A tryptophan lies among a cluster of alanines at this site on a glutamine amidotransferase domain-containing protein from Actinomycetes, with a helix bearing arginines alongside. A helical minibinder is modelled against it. All structures and outcomes here come from computation, and none has been measured.

Target: MSEADFRGRFLQVALRDGDEVADAEYDDFLRATGLAPGDLVHHPITAPADGLPDLGDYAGVFVGGSPFNITDLEHPPLQRHVHALLRRIAAHPTPALMLCYGSSWAAFAAGGRVDCAHGEPAGVTEVRPTAAAAADPVFGGLPESFTGLTGHKEGVAELPPSATLLATGPRCAVQAYRANATTWVTQFHPELDAEGILRRMAFYEDAGYFAPEEVAEIAARVRAADLGPSGRIVPAFVAHCLRRAGGPA

Starting binder: GEEEREEILRQIRDAMEDIIDERGEQAFLFFLDEFFAEFGEEFDINNPEGYEDPEFIEEFAEQLEEFAFMQSPEIKEKVEKLKELLERLLEIR

Backbone model:
């Protein structure tokens, strides 16, 4: 392995239940990052025996969404195992971007509160960067308001004091935050485009994110939306990671 | 000796209670429940049989460091004290 390959590689940790949805998520990250398949390593976690590679071998880590809920009364063994892996990722110097479920987990694990009062149906949402976002290497330069893609049943009701709020929204108060110095978290899905969310929805028709008869209306709305600003987040994270890993000699 | 071990175990209990009594106790209890379940045990601050197993102590100290990375400075400081006590427990075996 060349040193250039080491510095340019990213890890995509998949928490999806099923190969097809995990592969679709990986394809969404390939498109969103612009990385070649050899530079974005797909790493599904499907059983408690599945661990993490040496995170120091990667410039950055993406953690996708999951069917898990922090608000469930009991957490099955695989979910608890995932939490241990997420804690290891969040504690590592390698930067991480965690989407959707990672927003609930990271806040709850640090002493924040998560409930179902801030759920959003599948579709578009308004995202409003905070003043703190202006100095952030990933969220800096985004418009004061932009359209993101969403779909979640639970959300962060109260951030822990260790977190820095990066974006709010009128339907979901916490849309993005820094969990710590190395971990970025979004509730919405910056890795998706209009066709990506429609494909994702097909895997979850009976999961309570939308009614099947609403699909045509949702499709019209997401295809009409300006997703350009949302689509800059994943590339900005990649650029940040590459600057950190490959800094000029 | 046995007397030094019992003193360290008492200090570990006190350090854990100090973290549990803080405003961040939800996060610590959540972490403890998950960690102890990994070893087939329910968390019990008063009867932690796992402290007889050096692999348990080593894993606990390591995961405490990871837990602390997400916490406020106040909780981080208390976790560092607890981690130090666990390391001392390993040394007197």

The binder's Met70 rests against that tryptophan, the target's Trp105, while binder Glu34 and Glu66 meet the arginines. Mutations always refer to the binder.

## Variant 1

Phe30Ala, Phe31Asn and Phe67Asp together are expected to reduce affinity sharply. Phe30 originally lies against target His75, Phe108 and Ala109, Phe31 rests on Arg87, and Phe67 grazes the site. The variant cannot be placed reliably, perhaps because so much nonpolar surface disappears at once.

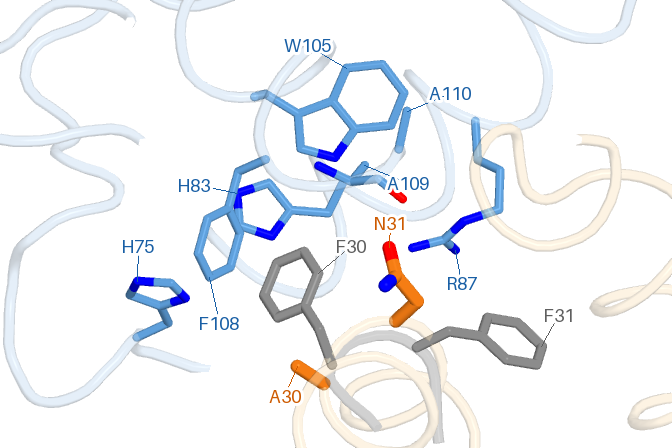
Phe30Ala and Phe31Asn, overlaid on the earlier pose near target Arg87 and Phe108, with old side chains gray, new ones orange and target residues blue. In every panel, a dashed line is a polar contact in that particular model; some don't hold up in repeat predictions, and the text doesn't count them.

## Variant 2

With Ala27Gly, Phe30Met, Glu41Val and Ser72Ala, predicted affinity increases, and all four carry forward. Met30 keeps target Phe108 and Ala109 and exchanges His75 for His83, while Gly27 gives up packing on Ala110. Positions 41 and 72 make little or no contact. Elsewhere, binder Gln63 gains a hydrogen bond to Arg87 and Gln71 settles against Ala110. Flexible methionine may fit better than a ring, though its contribution is not isolated.

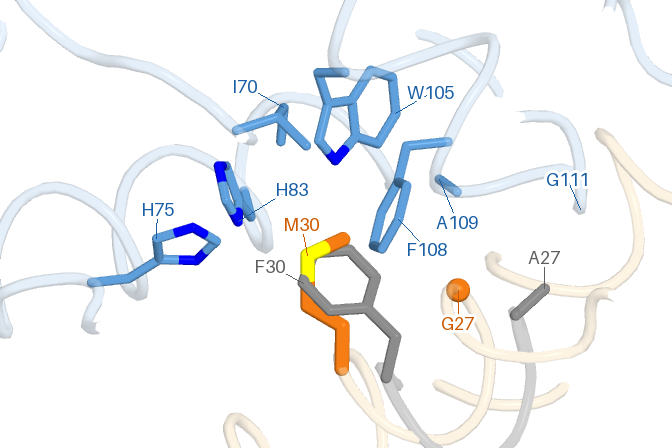
Phe30Met and Ala27Gly near target His75, His83, Phe108 and Ala109.

## Variant 3

Glu17Arg, Glu25Gly, Phe31Met and Phe69Lys leave predicted affinity essentially unchanged and are not kept. Positions 17 and 25 have no lasting target contact, and Met31 covers target Arg87 as phenylalanine did. Lys69 preserves both the packing on Ala91 and the backbone hydrogen bond to Asn180, suggesting that neither requires a ring.

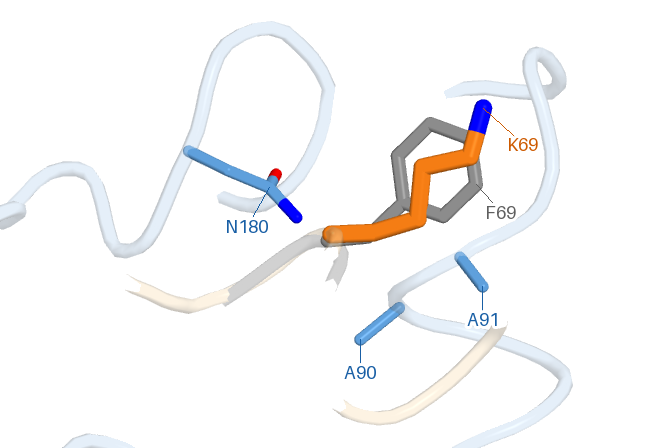
Phe69Lys beside target Ala90, Ala91 and Asn180.

## Variant 4

A predicted gain follows Glu25Ala, Gln63Glu and Phe69Ala, making this the best design so far. Glu63 turns a hydrogen bond with target Arg87 into a salt bridge, plausibly helping by pairing opposite charges. Ala69 retains the Ala91 and Asn180 contacts, position 25 stays off the interface, and binder Met70 now reaches Ala179.

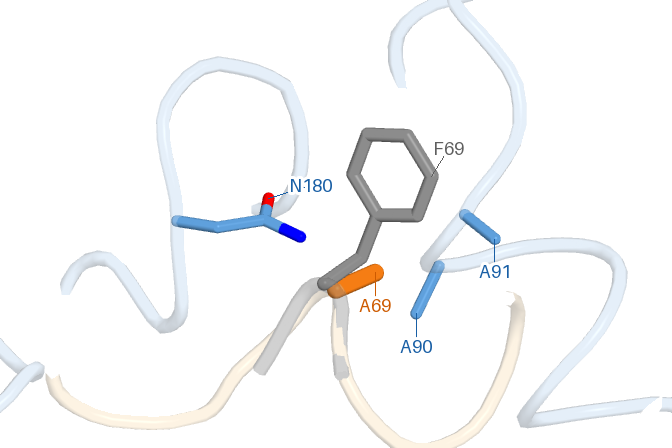
Phe69Ala beside target Ala90, Ala91 and Asn180.

## Variant 5

Predicted affinity is lower with Gly27Met, Ala37Arg and Glu66Asp. The shorter Asp66 loses glutamate's salt bridge to target Arg88, and Arg37 brings a positive charge close to Arg80. Met27 gains packing on Ala109 and Gly111, but binder Met30 loses His83 and Ala109. Any of these changes could contribute.

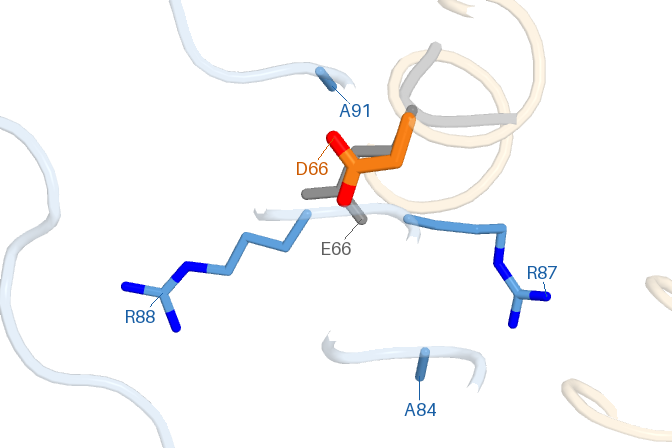
Glu66Asp near target Arg87, Arg88 and Ala91.

## Variant 6

Gly1Ser, Glu6Arg and Phe67Leu bring a predicted loss. Only position 67 touches the target, with leucine pressing on Arg87 where phenylalanine merely brushed it. Binder Met30 shifts from His83 and Ala109 to His75, and Glu34 gains a hydrogen bond to His75 but loses its Arg87 salt bridge. The added packing may come at the neighbours' expense.

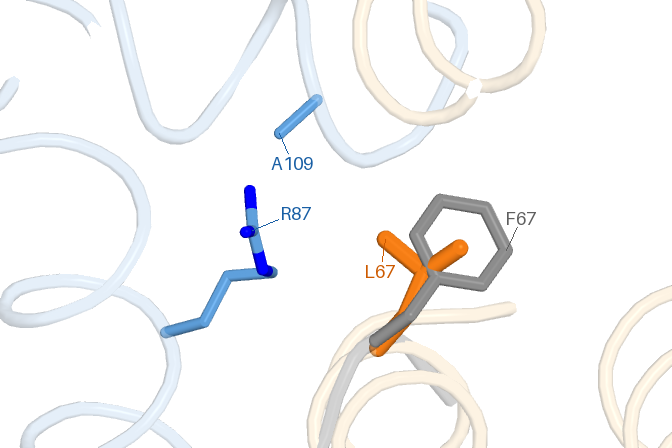
Phe67Leu beside target Arg87 and Ala109.

## Variant 7

Under Gln26Glu, Ala37Gly, Gln71Leu and Ala72Leu, predicted affinity decreases steeply. Contacts at 26 and 37 hold, but leucine's side chain cannot replace Gln71's hydrogen bond to the target's Ala109 backbone. Leu72 packs against Pro161 and Ser162, while binder Ala69 and Met70 lose their backbone hydrogen bonds, possibly because its bulk displaces the helix end.

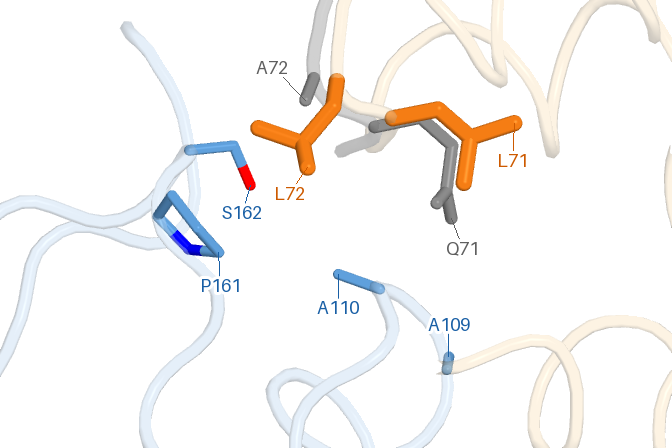
Gln71Leu and Ala72Leu near target Ala109, Ala110, Pro161 and Ser162.

## Variant 8

Arg23Tyr, Met30Leu, Glu34Asp and Met70Trp produce a large predicted loss. No dependable pose emerges, so explanations are tentative. Tryptophan may be too bulky for Met70's place among target Ala90, Trp105, Ala106 and Ala179, and aspartate too short for Glu34's bonds to His83 and Arg87.

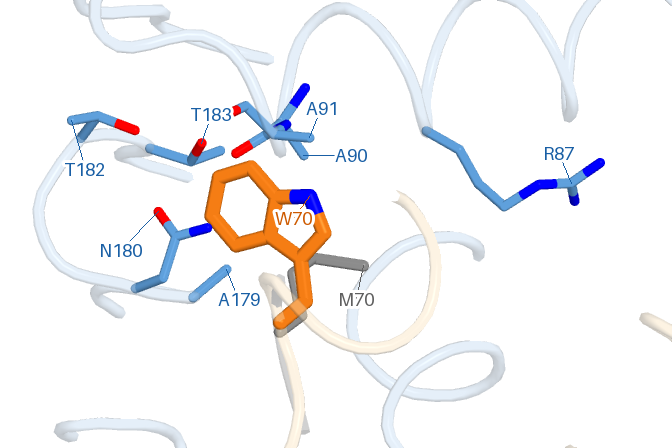
Met70Trp, overlaid on the earlier pose near target Ala90, Ala179 and Asn180.

## Variant 9

Predicted affinity is far lower with Gly24Gln, Glu34Gln, Glu66Asp and Phe67Glu. The binding geometry is uncertain, but neutral Gln34 cannot form a salt bridge with target Arg87, and Asp66 may again fall short of Arg88. Glu67 also puts a charge where a nonpolar ring was.

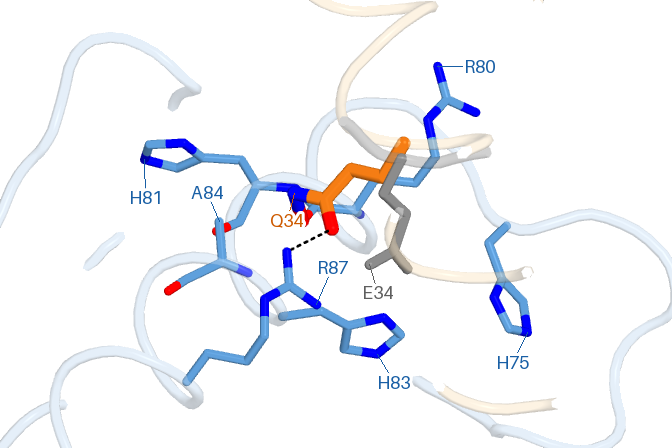
Glu34Gln near target Arg80, His83 and Arg87.

## Variant 10

Combining Gly24Ala, Phe67Trp, Met70Glu and Ala72Gln is expected to reduce affinity greatly. The model finds no convincing placement. Glu70 would bring a carboxylate into the nonpolar hollow by target Trp105, a likely penalty, and Trp67 may crowd its surroundings.

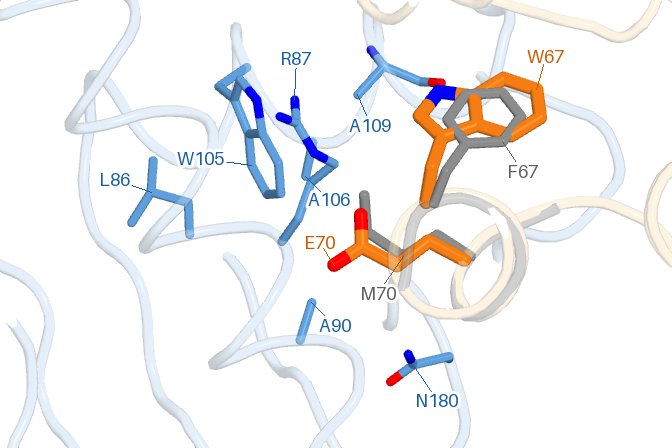
Met70Glu and Phe67Trp, overlaid on the earlier pose near target Arg87, Trp105 and Ala109.

## Variant 11

With Phe67Leu, Glu84Asp and Leu85Ile, predicted affinity decreases. Binder positions 84 and 85 make no sustained target contact. Leu67 again leans on target Arg87 and binder Met30 again loses Ala109, while Met70 trades Ala179 for Ala109. The parallel with variant 6 casts suspicion on leucine, although it is never tested alone.

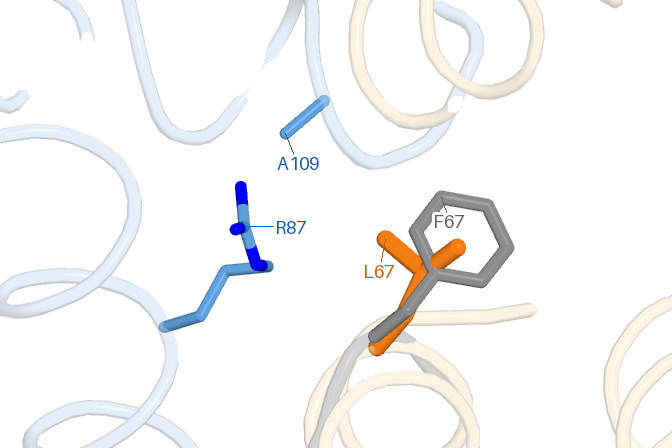
Phe67Leu next to target Arg87 and Ala109.

## Variant 12

Phe31Glu, Glu34His and Met70Val give a heavy predicted loss. Without a trustworthy pose, the cause can only be inferred. His34 lacks the negative charge that paired with target Arg87, Glu31 replaces the ring resting on that arginine, and short, branched valine probably underfills the space by Trp105.

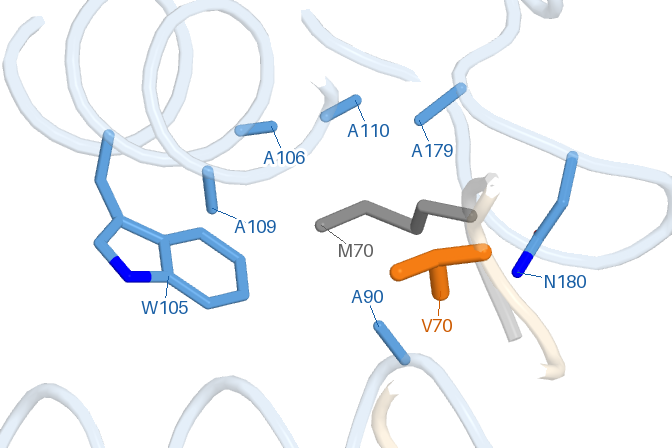
Met70Val, overlaid on the earlier pose near target Ala90, Trp105 and Ala106.

## Variant 13

For Glu66Ile, Met70Phe and Ala72Leu, predicted affinity is much lower. Ile66 still touches target Arg87 and Arg88 but forms no salt bridge. Phe70 keeps Trp105 yet leaves Ala90, Ala106 and Ala179 for Arg87, Ala109 and Ala110, suggesting that a rigid ring cannot follow methionine's path. As in variant 7, Leu72 meets Pro161 and Ser162, and the backbone hydrogen bonds from binder positions 69 and 70 vanish.

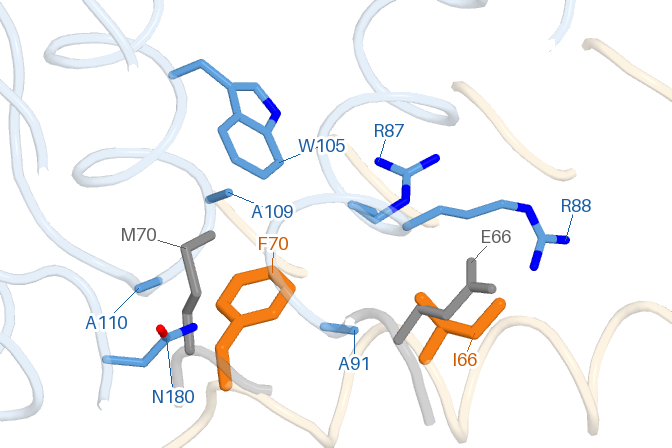
Met70Phe and Glu66Ile near target Arg87, Arg88 and Trp105.

## Variant 14

A large predicted loss accompanies Gly24Val, Phe31Asn and Glu66Met. The pose is unresolved, but Met66 has no charge to offer target Arg88, and Asn31 offers Arg87 less nonpolar surface than phenylalanine or methionine. Valine may also strain the binder loop at glycine's position.

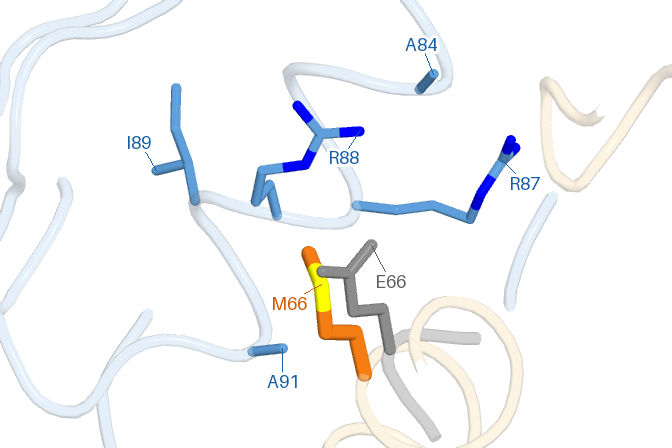
Glu66Met, overlaid on the earlier pose near target Arg87, Arg88 and Ala91.

## What the target wants

Variant 4 is the best design overall, with a confidently modelled interface and much higher predicted affinity than the start. It carries Glu25Ala, Ala27Gly, Phe30Met, Glu41Val, Gln63Glu, Phe69Ala and Ser72Ala.

Final binder: GEEEREEILRQIRDAMEDIIDERGAQGFLMFLDEFFAEFGVEFDINNPEGYEDPEFIEEFAEELEEFAAMQAPEIKEKVEKLKELLERLLEIR

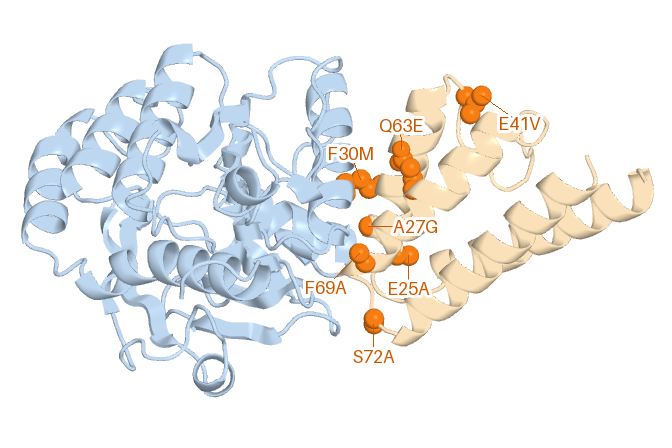
The final complex, with the target pale blue, the binder pale orange and side chains that differ from the start as orange spheres.

Because mutations always came in groups, individual preferences remain inferences. The predictions favor slender, nonpolar methionine at binder position 70, against target Trp105, and at 30, against His83, Phe108 and Ala109. They favor glutamates at 34 and 63 for Arg87, and at 66 for Arg88. Binder Gln26 rests on Phe108, and Gln71 hydrogen-bonds to the Ala109 backbone. Phenylalanine or methionine appears to suit 31, while alanine suffices at 69.

The predictions disfavor rings, branching or charge at 70, shortening or neutralizing the glutamates at 34 and 66, replacing Phe67, bulk at 72, and positive charge facing the target's Arg80.